Variants of an antibody Fv against a Fibrobacter transcriptional regulator

The starting design is an antibody Fv that sits on a mostly helical patch of a y4mF family transcriptional regulator from Fibrobacter. Every structure and binding outcome here is computed, not measured.

Target: MEEIGKQIAERRKKKGLSQQDLAEMSGISPRTINSVEQGKANPSINVLNKMVRPLGFVVTLSERVRHE

Starting design: VH: EVQLVESGGGLVKPGGSLRLSCAASGFTFSEHVMHWVRQTPEKRLEWVATINVDGSEKYFPDSVKGRFTISRDNAKNSLYLQMNSLRAEDTAVYYCARLIGTGISPALIPITVWGQGTTVTVSS VL: DIVMTQTPLSLSVTPGQPASISCKSSQRLPEYEGLISLNWYLQKPGQSPQLLIYYVSNRFSGVPDRFSGSGSGTDFTLKISRVEAEDVGVYYCMQGAQLPITFGGGTKVEIK

Co-folded model of the target and the binder:
């Protein structure tokens, strides 16, 4: 969650958006956005998708990387 | 309570000039890219001008380039459109429009707030 | 310039029935950082335009879930699953992928 939150904050800032701006676009409260970006929240997949779609992200599954 | 209120519209002869104003309230005006968009009598929407947050970048379509200029006064929360050498085809309702965010990007953030509009009529 | 063509020009719909509006661009709208700047607005009678859908498929805050958007490349669609009386007005698509910003010609939706 911490790494995902950091990626969200970085992309949001790159696009020139405040947390309030993202809240207006996504319908997710600024408080929830802040908690997710700080790594302190454990949002549902639906909430996470709503939050990241305005930023051009999608939530997917990735295969684990094998280290040989 | 985000509000945009346009003023300065009116009747003007071809070749004349007019200055539109837009008063912004309910948000931090200096952090938002702003547009002017007009709606013709045929109800077509046409982009007219864009200005970035500090006014250092201004953009116009060819139809108004060289005749219109855009400016802002962030201390007064105000946006302006100076229209010179007006033509009949400039007749429209002119809207002040706010974008979310501070930057002009290749994937422009959409207009989220429109003003009420002010009517400009260019006629002999 | 990217020309945005909407069809139909007008649509008369029985309340509760679906409606579908097409917006075609004269050239492919590129994807930038996962986003395509294709947006939909509704102008209700006597009002300024209001944002419905941004970046193809995202509903703006407060927009009912009966509105949905889709598409890619040059072909984009706005759907209303069940038209209500308050949905009457003119719908516009808009591209912000390149300057000049351009709008579709509008689709008037009426209740019959």
């Amino acid at each position: 969650m911490e790494e995902i939150g950091k990626q969200i904050a970085e992309r949001r800032k790159k696009k020139g958006l405040s947390q309030q701006d993202l809240a207006e676009m996504s319908g997710i409260s600024p408080r929830t956005i802040n908690s997710v970006e700080q790594g302190k929240a454990n949002p549902s997949i639906n909430v996470l998708n709503k939050m990241v779609r305005p930023l051009g992200f999608v939530v997917t599954l990735s295969e684990r990387v094998r280290h040989e | 309570e985000v509000q945009l209120v346009e003023s300065g519209g009116g009747l003007v002869k071809p070749g004349g000039s007019l200055r539109l104003s837009c008063a912004a309230s309910g948000f931090t005006f200096s952090e938002h890219v702003m547009h002017w968009v007009r709606q013709t009598p045929e109800k077509r929407l046409e982009w007219v001008a864009t200005i970035n947050v500090d006014g250092s970048e201004k953009y116009f379509p060819d139809s108004v380039k060289g005749r219109f200029t855009i400016s802002r006064d962030n201390a007064k929360n105000s946006l302006y459109l100076q229209m010179n050498s007006l033509r009949a085809e400039d007749t429209a309702v002119y809207y002040c429009a706010r974008l979310i965010g501070t930057g002009i990007s290749p994937a422009l953030i959409p207009i989220t707030v429109w003003g009420q509009g002010t009517t400009v009529t260019v006629s002999s | 310039d990217i020309v945005m063509t909407q069809t139909p020009l007008s649509l008369s719909v029985t309340p509760g029935q679906p409606a579908s509006i097409s917006c075609k661009s004269s050239q492919r709208l590129p994807e930038y950082e996962g986003l395509i700047s294709l947006n939909w607005y509704l102008q209700k009678p006597g009002q300024s335009p209001q944002l419905l859908i941004y970046y193809v498929s995202n509903r703006f805050s407060g927009v009912p879930d009966r509105f949905s958007g889709s598409g890619s490349g040059t072909d984009f669609t706005l759907k209303i699953s069940r038209v209500e009386a308050e949905d009457v007005g003119v719908y516009y698509c808009m591209q912000g992928a390149q300057l000049p910003i351009t709008f579709g010609g509008g689709t008037k939706v009426e209740i019959k």

Binder residues carry H: or L: for the heavy or light chain and are numbered sequentially along each; target residues have no prefix. In CDR-H3, H:R98 forms a salt bridge with E24, H:T102 makes a backbone hydrogen bond with G16, and H:I100 and H:I109 together cover L17, D21, E24 and M25. In CDR-L1, L:E33 pairs with K14 and K15, while L:L35 rests against K15, L55 and G56. CDR-L2 and the adjoining framework meet E24, M25, R53 and P54. Each variant is made from the best design so far and compared with it.

Q: Framework residue L:Y54 lies against M25 and P54 and hydrogen-bonds to the M25 backbone. Which direction does predicted binding move with Y to S at position L:54?

A: Downward. The variant has no reliable modelled pose, but serine is probably too small to replace the ring's packing. Tyrosine stays.

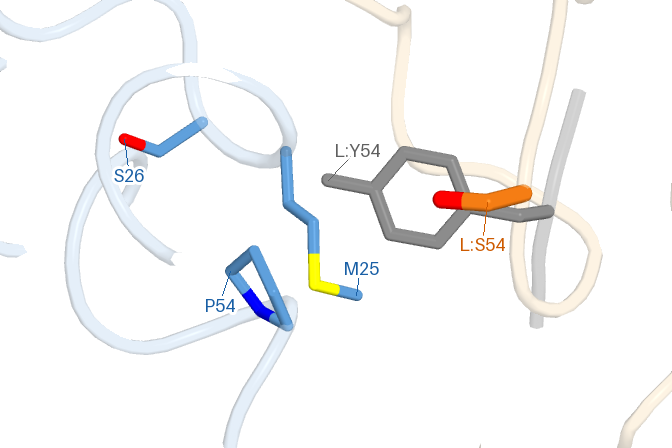
Y to S at position L:54 near M25, S26 and P54, with the old side chain gray, the new one orange and target residues blue. Dashes in these pictures mark polar contacts in a single prediction; a bond that most other predictions lack is treated as absent in the text.

Q: In CDR-L2, L:S57 hydrogen-bonds to R53. Is predicted binding better after S to D at position L:57, or not?

A: Better, yes. Aspartate forms a salt bridge with R53, and the added charge attraction likely explains the gain. The swap is carried forward.

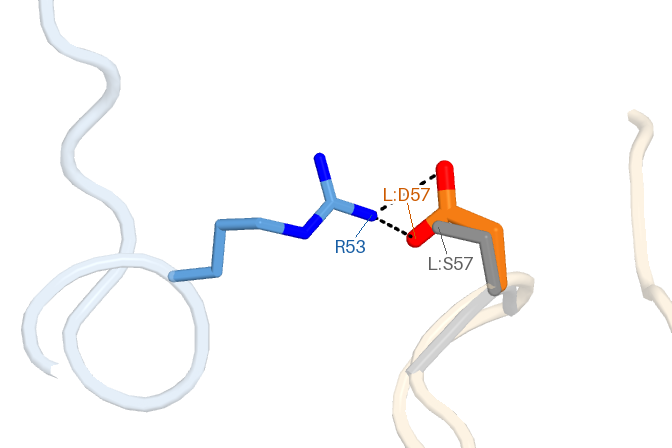
S to D at position L:57, with target R53.

Q: Back at L:Y54, which touches M25 and P54 and bonds to the M25 backbone, is Y to F at position L:54 a good or bad idea for binding?

A: Neither, really. Predicted binding holds steady. Phenylalanine loses the hydrogen bond but keeps the packing, which, alongside the serine result, suggests that the ring matters more than the hydroxyl. Tyrosine remains.

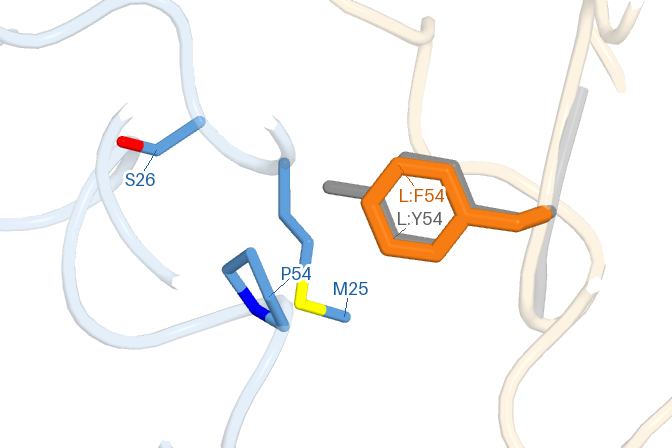
Y to F at position L:54, with target M25, S26 and P54.

Q: H:G103 in CDR-H3 makes no consistent contact with the target. Is binding preserved with G to L at position H:103?

A: Preserved and improved, by prediction. Leucine reaches K15 and G16, where a helix gives way to a loop, and probably buries surface that glycine leaves open. The swap is kept.

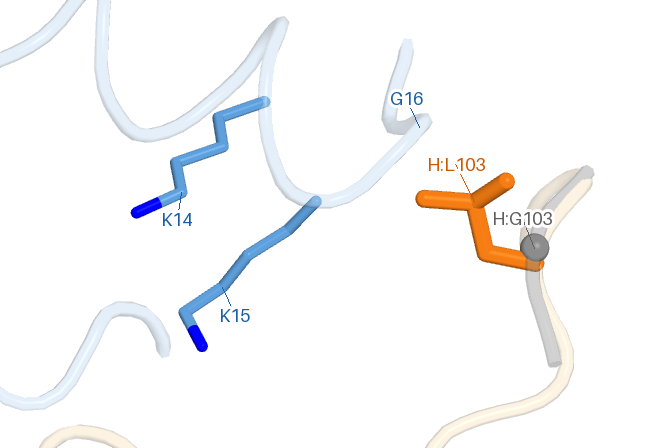
G to L at position H:103, with target K14, K15 and G16.

Q: H:R98 in CDR-H3 forms a salt bridge with E24. If we swap R to Y at position H:98, do we lose affinity?

A: Yes, predicted affinity falls sharply. Tyrosine only grazes E24, and the loss of the charge pair is the likely cause. Arginine stays.

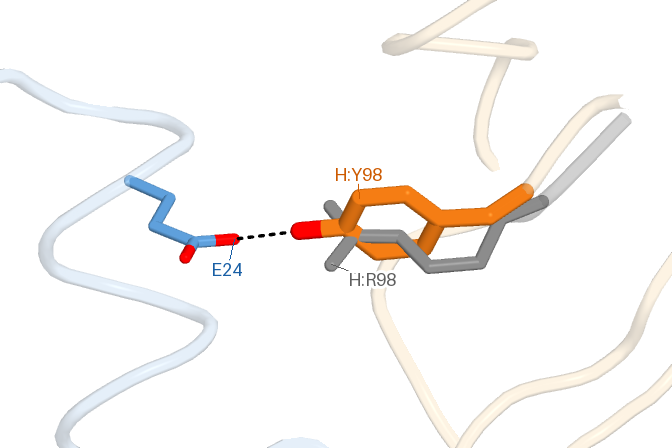
R to Y at position H:98, with target E24.

Q: L:N58 in CDR-L2 hydrogen-bonds to R53. Which direction does predicted binding move with N to D at position L:58?

A: Nowhere; it stays about flat. Aspartate lies against R53 and forms a salt bridge, but with L:D57 already pairing there, another negative charge may add little. The swap is not kept.

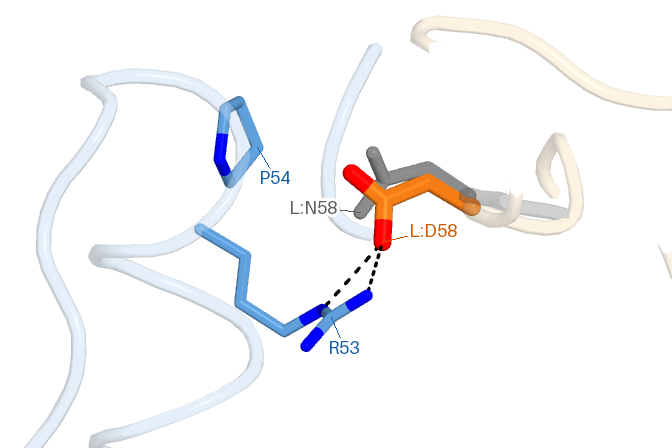
N to D at position L:58, with target R53 and P54.

Q: H:R98 still pairs with E24. Is predicted binding better after R to I at position H:98, or not?

A: Not better; it is far worse. The variant cannot be placed on the target with confidence. Isoleucine, like tyrosine, is uncharged, which again points to the salt bridge. Arginine is retained.

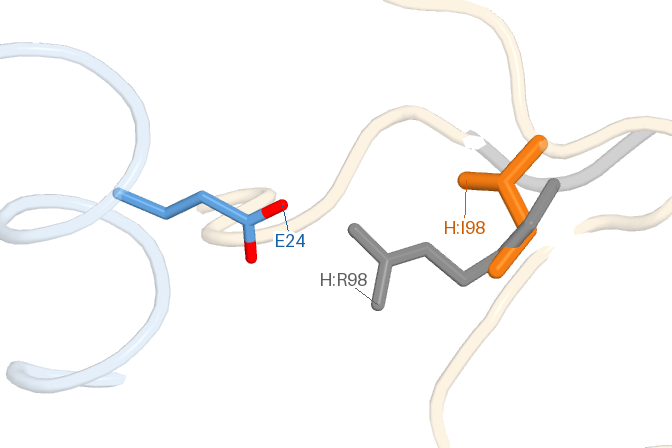
R to I at position H:98, with target E24 and the variant laid onto the earlier design's pose.

Q: L:E33 in CDR-L1 forms salt bridges with K14 and K15. E to D at position L:33: good idea or bad idea for binding?

A: Neither; modelled binding is about level. The shorter aspartate keeps those bridges and adds packing and a backbone hydrogen bond with R11, to no clear benefit. Negative charge seems to matter more than length. Glutamate stays.

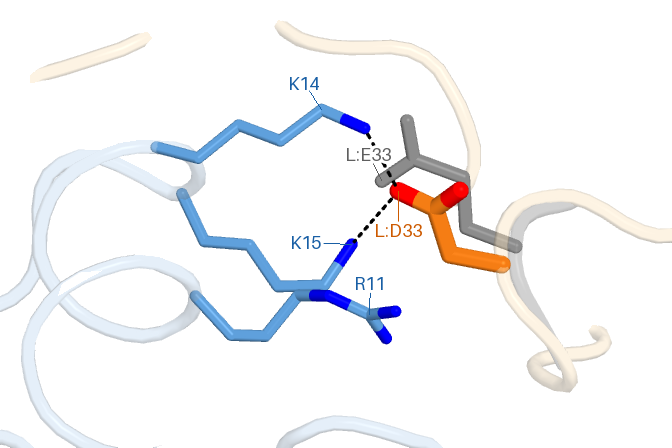
E to D at position L:33, with target R11, K14 and K15.

Q: L:N58 still hydrogen-bonds to R53. Is binding preserved with N to L at position L:58?

A: It is predicted to be preserved and improved. Leucine gives up the hydrogen bond and settles against R53 and P54. The proline ring and the arginine's hydrocarbon stem probably suit a nonpolar neighbor better than asparagine or aspartate. Leucine is carried forward.

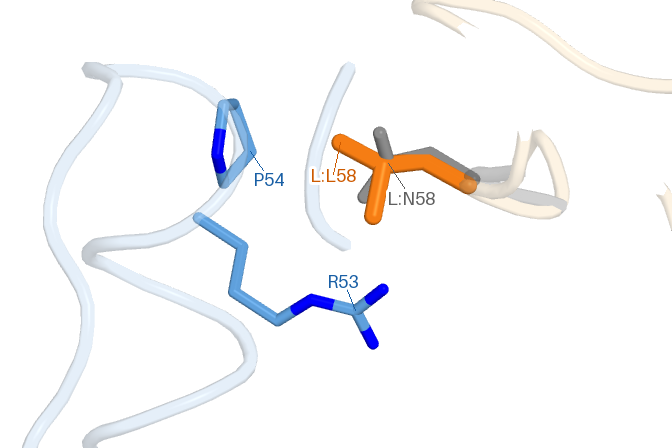
N to L at position L:58, with target R53 and P54.

Q: H:G101 in CDR-H3 only brushes G16, L17 and D21. If we swap G to N at position H:101, do we lose affinity?

A: Yes, computed affinity falls. Asparagine hydrogen-bonds to the K15 backbone and rests on L17, so the contacts do not explain the drop. The loop may need a backbone shape that glycine adopts more easily. Glycine stays.

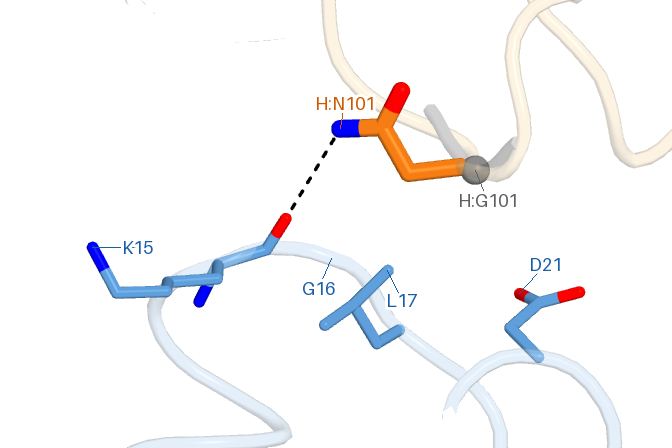
G to N at position H:101, with target K15, G16, L17 and D21.

Q: In the best design so far, L:F60 in CDR-L2 leans on E24. Which direction does predicted binding move with F to V at position L:60?

A: Essentially nowhere. Valine makes no lasting contact with the target, which suggests that the ring contributes little in this design. Phenylalanine remains.

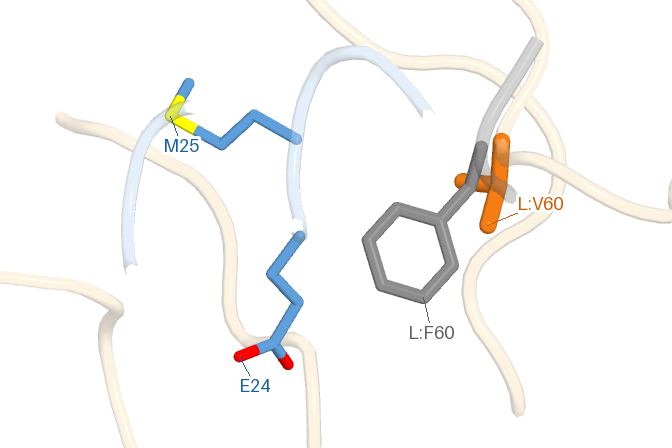
F to V at position L:60, with target E24 and M25.

Q: L:L58 sits against R53 and P54. Is predicted binding better after L to K at position L:58, or not?

A: No, it is much worse. Lysine touches the same residues but brings a positive charge close to R53, and L:Y55 loses its packing against P54. Repulsion is the likely cause. Leucine stays.

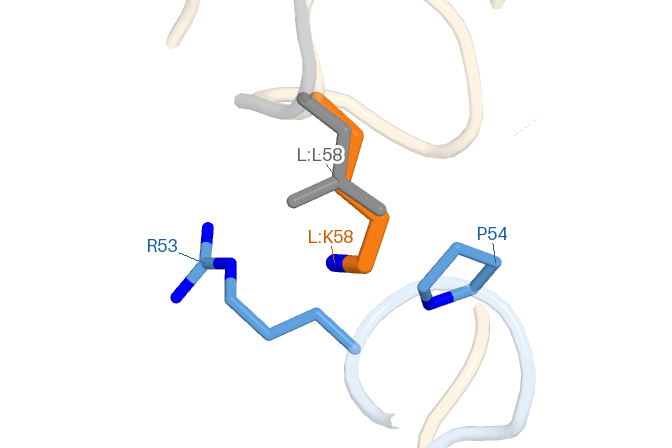
L to K at position L:58, with target R53 and P54.

Q: H:I100 in CDR-H3 lies across D21, E24 and M25 on a target helix. Is I to P at position H:100 a good or bad idea for binding?

A: Good idea; predicted affinity rises. Proline keeps contact with D21 and M25, though not E24. Meanwhile, H:G101 gains a backbone hydrogen bond to D21, and L:F60 comes to rest on M25. Proline's restricted backbone may hold the loop in a shape that fits. The swap is kept.

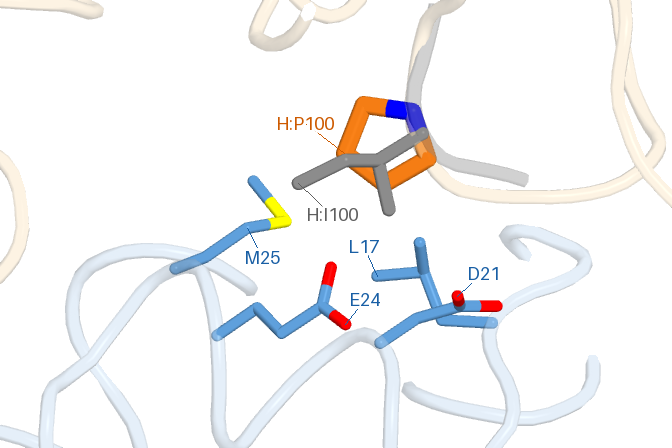
I to P at position H:100, with target L17, D21, E24 and M25.

Q: L:Y55 in CDR-L2 now only skims M25 and P54. Is binding preserved with Y to M at position L:55?

A: No, predicted binding is reduced. Methionine finds no stable contact, and H:I109 loses its packing against L17 and M25, although H:P100 picks up L17. The tyrosine may act indirectly by supporting CDR-H3, and it stays.

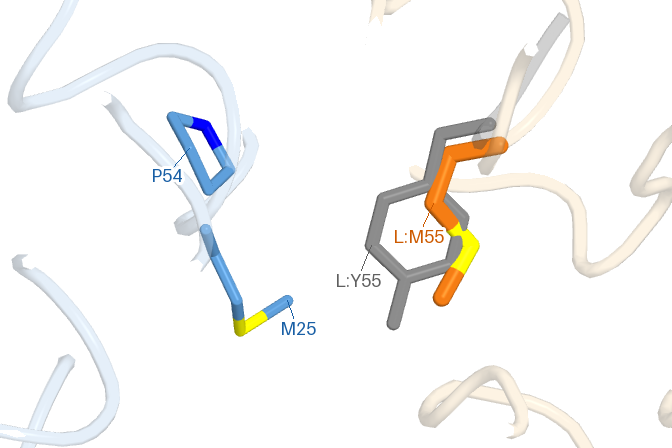
Y to M at position L:55, with target M25 and P54.

Q: H:T102 in CDR-H3 hydrogen-bonds to the G16 backbone through both its backbone and its side chain. If we swap T to S at position H:102, do we lose affinity?

A: No, predicted affinity is about the same. Serine keeps these bonds, so threonine's methyl group appears dispensable. H:T112 gains a hydrogen bond to E24 and L:F60 touches E24 again, without evident benefit. Threonine remains.

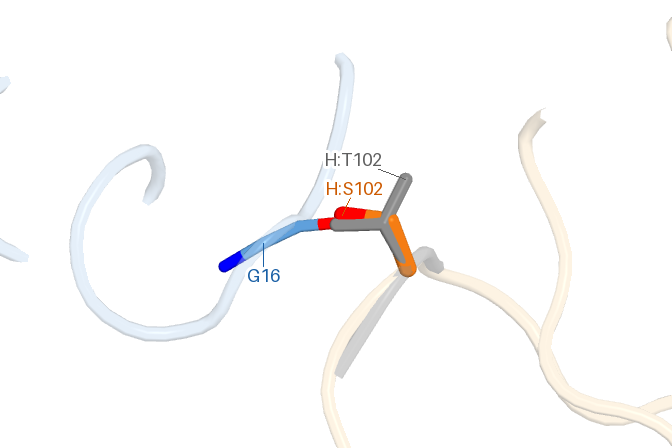
T to S at position H:102, with target G16.

The best design overall combines S to D at position L:57, G to L at position H:103, N to L at position L:58 and I to P at position H:100. It is predicted to bind far better than the start, and its interface is modelled with confidence.

Final design: VH: EVQLVESGGGLVKPGGSLRLSCAASGFTFSEHVMHWVRQTPEKRLEWVATINVDGSEKYFPDSVKGRFTISRDNAKNSLYLQMNSLRAEDTAVYYCARLPGTLISPALIPITVWGQGTTVTVSS VL: DIVMTQTPLSLSVTPGQPASISCKSSQRLPEYEGLISLNWYLQKPGQSPQLLIYYVDLRFSGVPDRFSGSGSGTDFTLKISRVEAEDVGVYYCMQGAQLPITFGGGTKVEIK

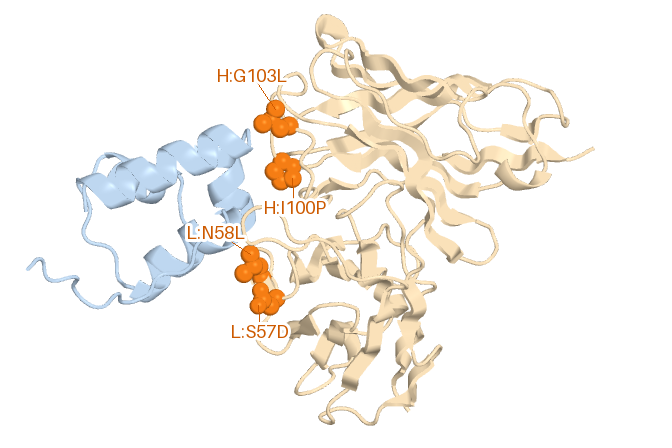
The final complex, with the target pale blue, the binder pale orange and the side chains that differ from the start as orange spheres.

Against this target, the predictions favor complementary charges: arginine at H:98 for E24, aspartate at L:57 for R53, and either acidic residue at L:33 for K14 and K15. Around these they favor packing, with an aromatic ring at L:54 over M25 and P54, leucine at L:58 against R53 and P54, and leucine at H:103 against K15 and G16. CDR-H3 fares best with proline at H:100 and glycine at H:101, while either threonine or serine serves at H:102.

The largest predicted losses come from removing the charge at H:98 or placing a positive charge beside R53 at L:58. The predictions also argue against serine at L:54, methionine at L:55 and asparagine at H:101; the last two show that a residue with little direct contact can still be worth keeping.